# A nanobody against a Phnomibacter thiamine-binding protein

The starting nanobody lies across a largely helical face of a thiamine-binding protein from Phnomibacter. Every structure here is modelled, so each effect on binding is a prediction rather than a measurement.

Target: MHTHPINASIQLVPIQDADKAMGIIDEAIALIRTSGLAYEVGPFGTSVEGAYEEVMALIHRINAWMAANSSAEWVLNIQLHIAPAQAVTMQQKTAKHR

Starting nanobody: QVQLVESGGGLVQAGGSLRLSCAASGSTSGINIVGWYRQAPGKQRDFLAVINDGGGTLYADSVKGRFTISRDNAKNTAYLQMNSLKVEDTAVYYCAAGSRDDPGRGYWGQGTQVTVSS

Here is the predicted structure of the unmutated complex.
């Protein structure tokens, strides 16, 4: 069980009908913003920071939301940065690239 | 800016019901998602339910069939109807909202205590 914070990048990409999908994308982003996890919105998706189980629960919630409330086809891009012995924070990743 | 205030918490016996309210004020026209969460002492915050401005919902498996989220757009208020309450439902209950007008921020209320006694 991973108790140290991990970082995840979450990007929701509609396959077709992007204009019809905008409202649902905004709602999925709102789910991230109301998750209680630290997050940063970027040009390629949203980064989140939290315990592994919290991050995976958020990803599941986004998928469940999409399944219940959208008929569109979607790609959900997820990247996880996990270092079991120490915390991985968005500030560490941001400072490295800036 | 949006302010959220929860109300309706209290003490109830197992098997009973409560209805929580989440009143929103401020720049409320952009709110697209309202959700309910809870946190018991020493535990992680749990997702319970979420509703969008069109009435679409999602529930956590642990409360599906017992809890119902709804909203009254005229009052800028969301509700959580809680039925068949169990002792393990004891927690502080929080509402949260996202707004399309403020994409960098989620809004949270201060919480309301729900205590279920056997």
């Amino acid at each position: 069980m991973h108790t140290h914070p991990i970082n995840a990048s979450i990007q929701l990409v509609p396959i077709q009908d992007a204009d019809k999908a905008m409202g649902i994308i905004d709602e999925a982003i709102a789910l991230i913003r109301t998750s209680g996890l630290a997050y940063e919105v970027g040009p390629f998706g949203t980064s989140v920071e939290g315990a592994y189980e919290e991050v995976m629960a958020l990803i599941h919630r986004i998928n469940a939301w999409m399944a219940a409330n959208s008929s569109a086809e979607w790609v959900l891009n997820i990247q996880l940065h996990i270092a079991p012995a120490q915390a991985v924070t968005m500030q560490q990743k941001t400072a490295k690239h800036r | 800016q949006v302010q959220l205030v929860e109300s309706g918490g209290g003490l109830v016996q197992a098997g009973g019901s409560l209805r929580l309210s989440c009143a929103a004020s401020g720049s409320t026209s952009g709110i697209n998602i309202v959700g309910w969460y809870r946190q018991a002492p020493g535990k992680q915050r749990d997702f319970l339910a979420v509703i969008n401005d069109g009435g679409g919902t999602l529930y956590a498996d642990s409360v599906k069939g017992r809890f119902t989220i709804s909203r009254d757009n005229a009052k800028n208020t969301a509700y959580l109807q809680m039925n068949s309450l169990k002792v393990e439902d004891t927690a502080v209950y929080y509402c949260a909202a996202g707004s399309r007008d403020d994409p960098g921020r989620g809004y949270w209320g201060q919480g309301t205590q729900v205590t279920v006694s056997s």

Numbering is sequential along each chain, with no antibody scheme, and residues are the binder's unless assigned to the target.

I33 in CDR1 and V50, N52 and L58 in CDR2 gather around target W65. N52 also hydrogen-bonds to target E27, which has the like-charged D53 nearby. Y37, A96 and W108 surround target T34, while framework Q44 and F47 reach target E54 and R61. CDR3 uses its backbone to hydrogen-bond to target R33 and Y39.

## The W65 patch and the CDR3 edge

Trial 1 combines I33L, N52S and G56H, and predicted affinity is essentially unchanged. The nanobody, however, sits differently. Positions 33 and 52 leave target E27 and W65: L33 meets target Q11, V13 and F44, while H56 hydrogen-bonds to the backbone of target I15. This says little about the original site, and the starting design remains the current lead.

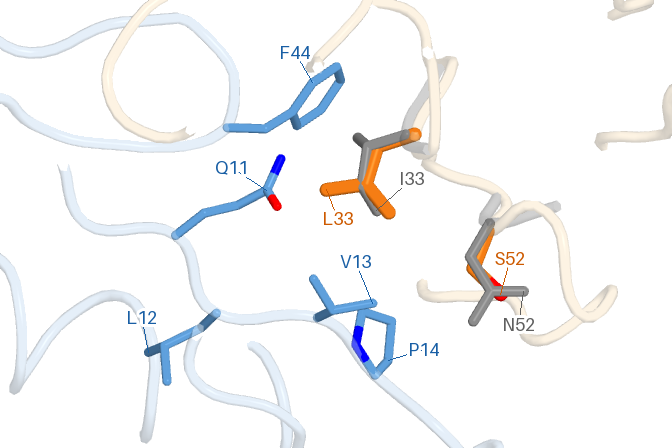
I33L and N52S near target Q11, V13, P14 and F44, with the old binder overlaid on the new pose (old side chains gray, new orange, target blue). Throughout, dashed lines are the polar contacts of just the one model drawn; the discussion ignores those that don't recur across predictions.

Trial 2, with N52R, G98A and G106E, is far inferior by the score. The variant cannot be placed reliably. Arginine might seem a natural partner for target E27, but it may be too long for the spot where N52 fits between that glutamate and target W65.

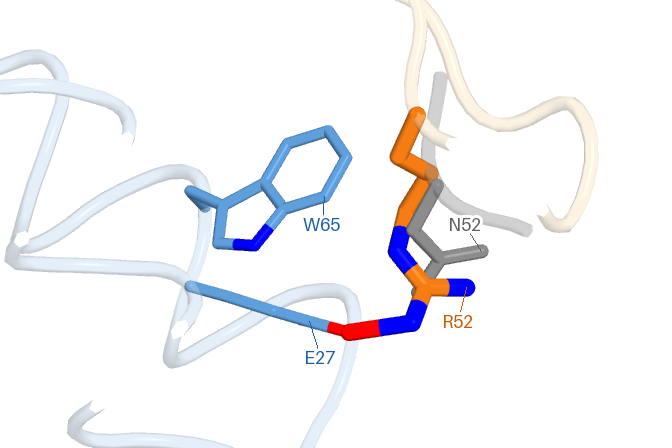
N52R with target E27 and W65.

In trial 3, L58H, R105F and G106E make the modelled interaction much weaker. No dependable pose emerges. L58 covers target A64 and W65, a nonpolar surface that histidine may suit poorly, though either CDR3 edit could contribute.

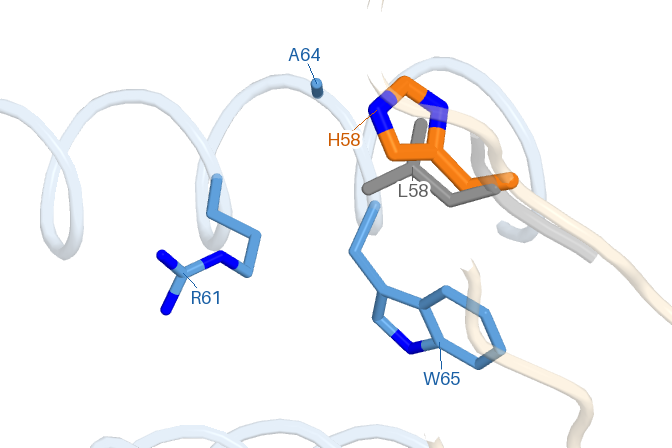
L58H near target R61, A64 and W65, overlaid on the earlier pose.

Trial 4 introduces T57I and P103I, and predicted affinity decreases. I57 gains a backbone hydrogen bond to target N69, and I103 keeps the one to target R33, so the contacts do not explain the loss. Proline may have helped hold CDR3 in shape.

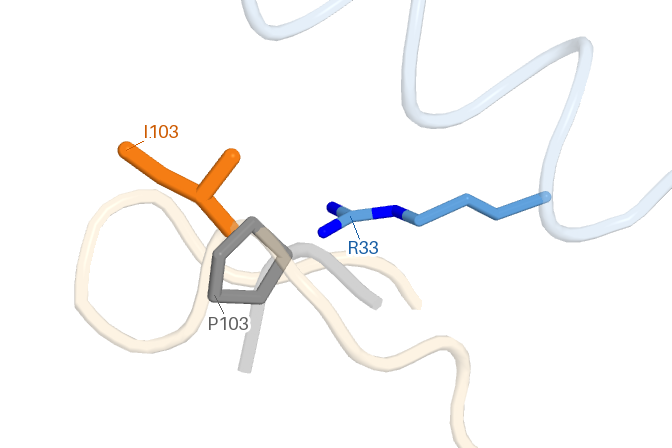
P103I beside target R33.

The pairing of D53I and G106R in trial 5 is computed to be strongly unfavorable. It removes an acid near target E27, but leaves no credible pose. Arginine at 106, where glycine bonded to target Y39, might be repelled by target R33.

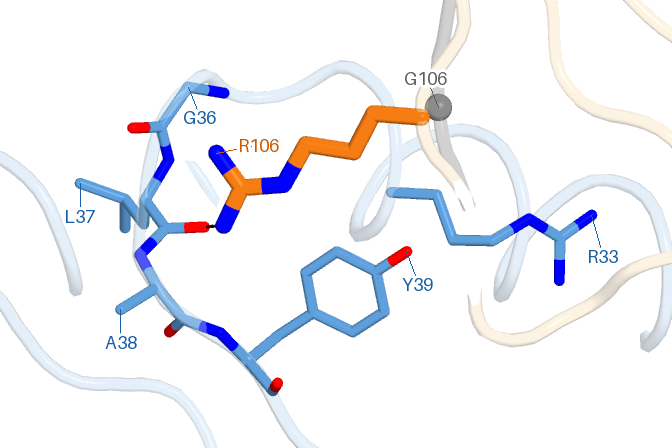
G106R with target R33 and the stretch from G36 to Y39.

## The helix around target A30

Trial 6 brings together N32I, I33L and G98A, and the modelled interaction gets stronger. N32 only grazed the helix, whereas I32 rests against target E27 and A30. L33 keeps the isoleucine's partners and adds target L31, and A98 settles against target A30 and R33. D102 and R105 gain backbone hydrogen bonds to target R33, although Y37 loses its packing against target T34. Fuller nonpolar coverage of the helix is a plausible explanation, and all three edits pass into the current lead.

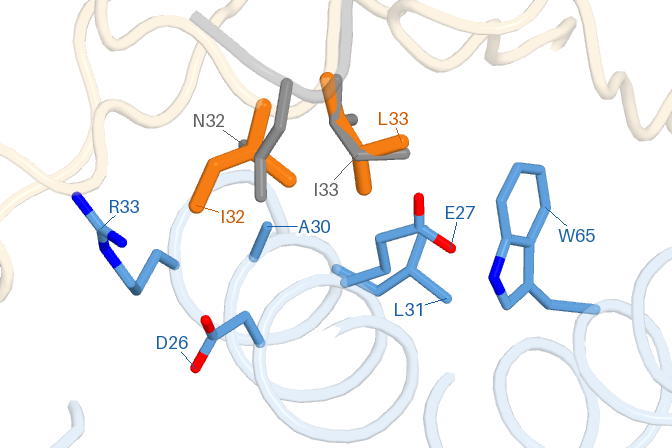
I33L and N32I with target D26, E27, A30, L31, R33 and W65.

With L33F, V50D and T57W in trial 7, predicted affinity decreases sharply. The model finds no convincing arrangement. L33 and V50 both touch target L31 and W65, so the edits may crowd that hydrophobic patch while also burying a charge in it.

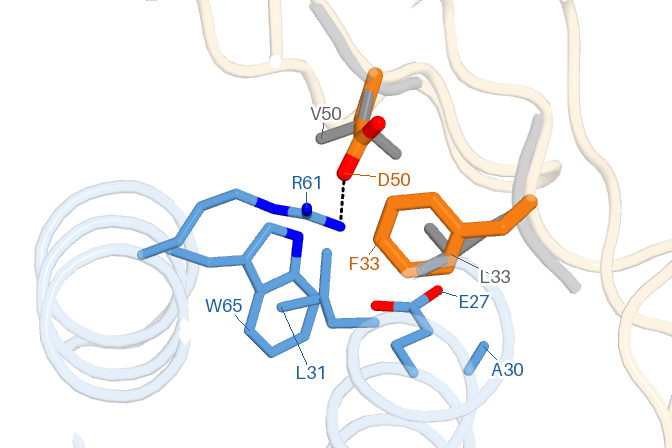
L33F and V50D with target E27, A30, L31, R61 and W65.

## CDR2 against the W65 helix

G56Y and L58W make up trial 8, which is inferior by the score, and by a wide margin. Its placement is uncertain. G56 only skims target W65 and N69, and L58 already lies against target A64 and W65; there may be no room for two added aromatics.

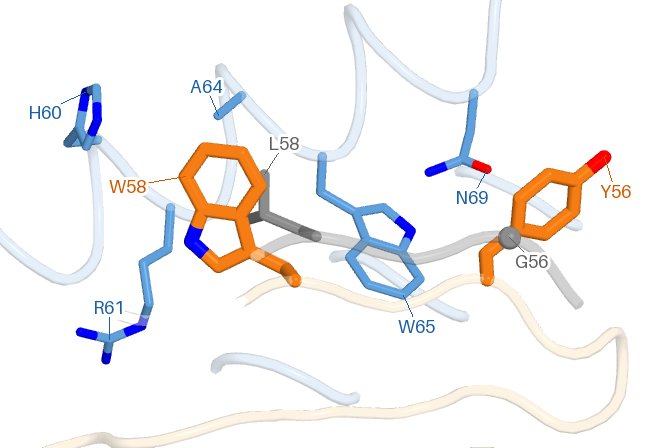
L58W and G56Y with target H60, R61, A64, W65 and N69.

Trial 9 changes N52Y, G104Y and R105N, and the modelled interaction gets far weaker. No pose can be trusted. Tyrosine, like arginine, may be too large to replace N52 beside target E27. Losing glycine at 104 could also disturb the backbone bonds to target Y39.

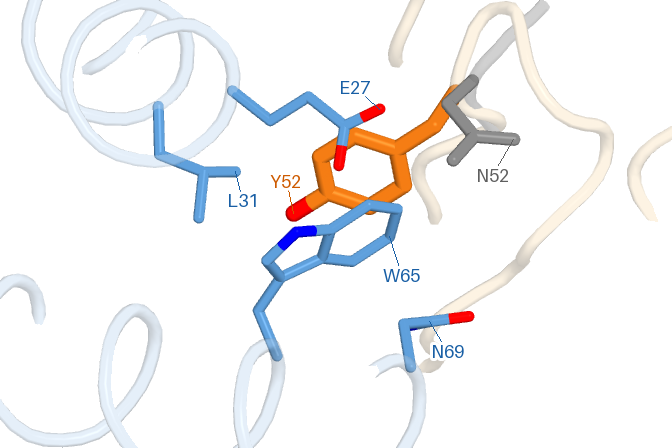
N52Y near target E27, L31, W65 and N69, overlaid on the earlier pose.

In trial 10, L58H with R105H is computed to be highly unfavorable. Again the complex is poorly defined. This echoes trial 3, but both trials also replace R105, whose backbone now bonds to target R33 and Y39, so the leucine's role cannot be separated out.

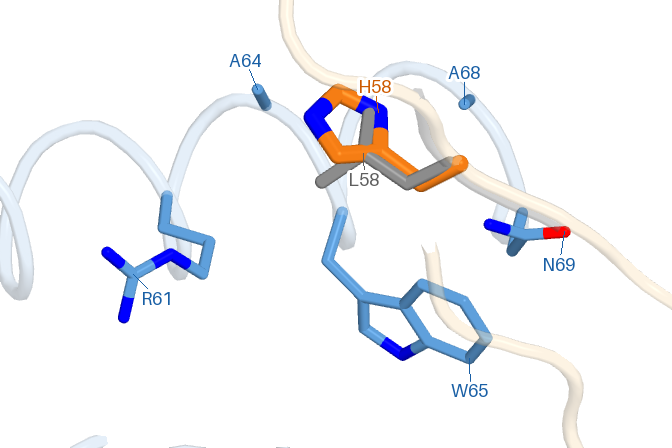
L58H near target R61, A64, W65, A68 and N69, overlaid on the earlier pose.

## CDR1 and its CDR3 neighbours

Trial 11 carries L33N, D102W and P103H, and predicted affinity decreases. The smaller, polar N33 retains only target A30, giving up target E27, L31 and W65. W102 finds target D26, I29 and V41, but H103 has no steady partner and R105 loses its backbone bonds. The new tryptophan contacts apparently do not compensate.

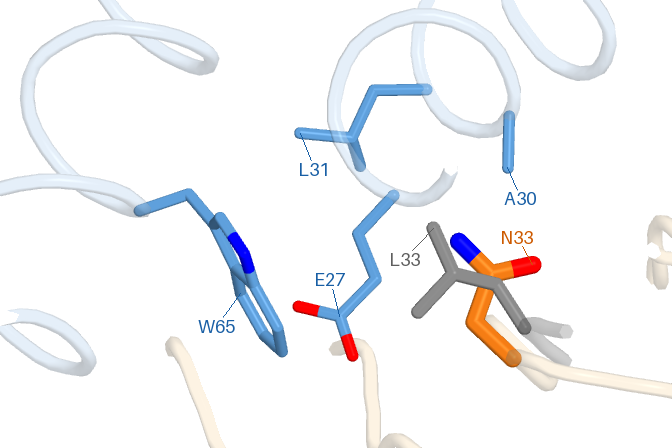
L33N with target E27, A30, L31 and W65.

L33R and P103F, in trial 12, give a design far inferior by the score. It has no well-defined docking position. Despite the nearby target E27, a long charged side chain probably suits the nonpolar space beside target L31 and W65 poorly.

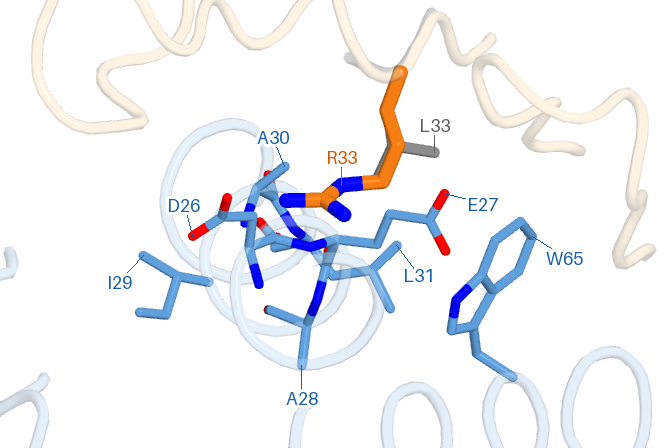
L33R near target D26 to L31 and W65, overlaid on the earlier pose.

Trial 13 applies I32N, L33I and D101R, and the modelled interaction gets weaker. Back in its starting form, CDR1 loses the contact with target L31 and most of its hold at position 32. A98 slips off target R33, and R105 loses its backbone bonds. This supports a role for I32 and L33, although D101R could act indirectly, since neither residue at 101 steadily touches the target.

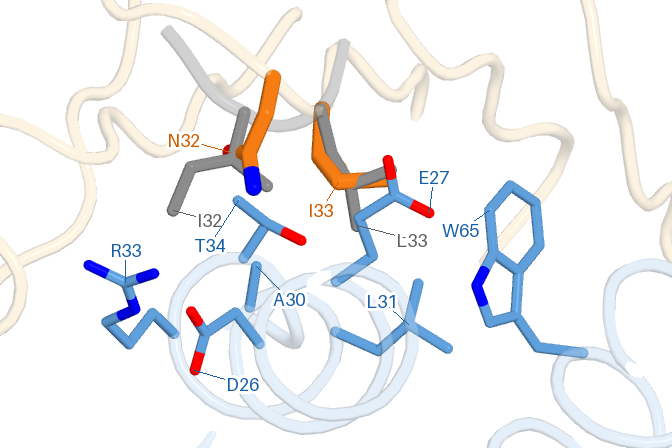
L33I and I32N with target D26, E27, A30, L31, R33, T34 and W65.

For trial 14 the edits are L33Y, T57Q and L58I, and predicted affinity drops steeply. The binding mode is unresolved. Tyrosine, like phenylalanine, may overfill the space L33 occupies, while isoleucine's branching could alter the fit against target A64 and W65.

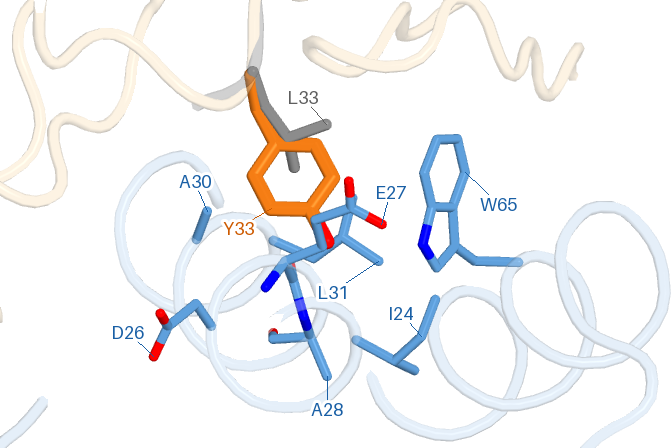
L33Y near target E27, A30, L31 and W65, overlaid on the earlier pose.

## Around target R33 and Y39

Trial 15 pairs A97T with G106E and is computed to be favorable. Position 97 only brushes target T34, before and after. Where glycine offered a backbone bond, E106 lies against target R33 and Y39 and hydrogen-bonds to the tyrosine. I32 extends to target D26 and Y37 regains its packing against target T34, while P103 loses its bond to target R33.

The contacts point to the glutamate, which also suits a neighbouring arginine, though it is never tested alone. Its presence in trials 2 and 3 suggests that the accompanying edits or the earlier background mattered there. Both edits join the current lead.

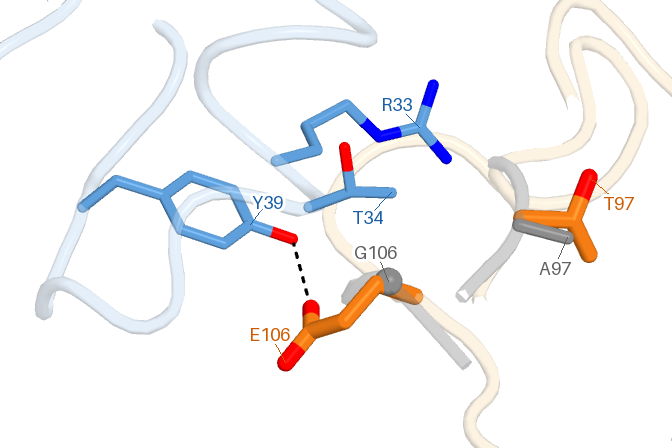
G106E and A97T with target R33, T34 and Y39.

Trial 16, A98D plus E106Q, makes the modelled interaction much weaker. D98 does form a salt bridge with target R33, and Q106 bonds to that arginine's backbone, but Q106 lets go of target Y39. Q44 and A96 lose their packing against target E54 and T34, and S99 loses a backbone bond to target R33. Holding a carboxylate against target A30 may cost more than the salt bridge returns.

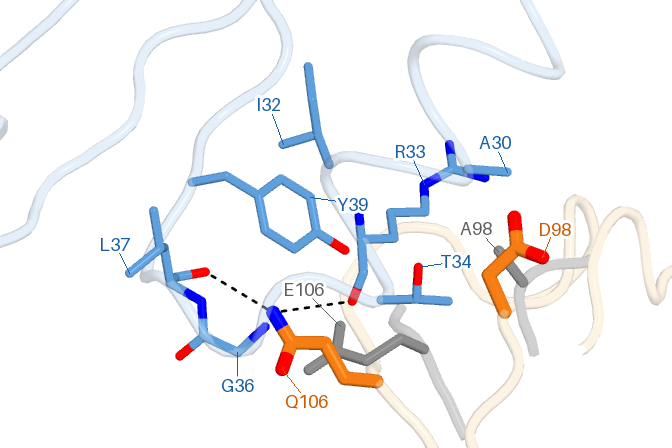
E106Q and A98D with target A30, R33, T34 and Y39.

With I32L and G104S in trial 17, predicted affinity stays about level. L32 keeps target D26 and A30 but not E27, and positions 104 and 105 both lose their backbone bonds to target Y39. The contacts do not show why this costs so little, and neither edit is kept.

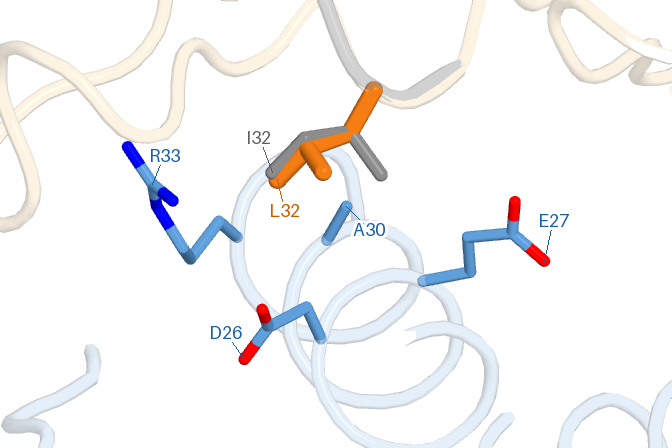
I32L with target D26, E27, A30 and R33.

## What this target wants

The best design comes from trial 15 and carries N32I, I33L, A97T, G98A and G106E. It is far superior to the start by the score, with moderate confidence in its predicted interface.

Final nanobody: QVQLVESGGGLVQAGGSLRLSCAASGSTSGIILVGWYRQAPGKQRDFLAVINDGGGTLYADSVKGRFTISRDNAKNTAYLQMNSLKVEDTAVYYCATASRDDPGREYWGQGTQVTVSS

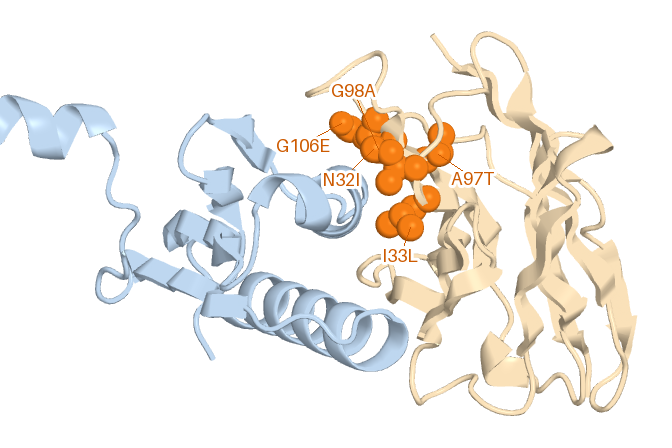
The whole final complex, with the target pale blue, the binder pale orange and side chains that differ from the start as orange spheres.

The predictions favor modest aliphatic side chains over target A30, L31 and W65: isoleucine or leucine at 32, leucine at 33 and alanine at 98, with V50 and L58 retained. They also favor keeping the compact N52 for its hydrogen bond to target E27, and Y37, A96 and W108 around target T34. At target R33 and Y39, they favor CDR3 backbone hydrogen bonds joined by glutamate at 106.

They disfavor designs with aromatic or polar residues at 33, bulky replacements at 52 or 58, aspartate at 50 or 98, arginine at 106, or substitutions for P103 and R105. Because every trial changes several positions, these preferences are inferences from combinations, and they are least certain where the variant could not be placed.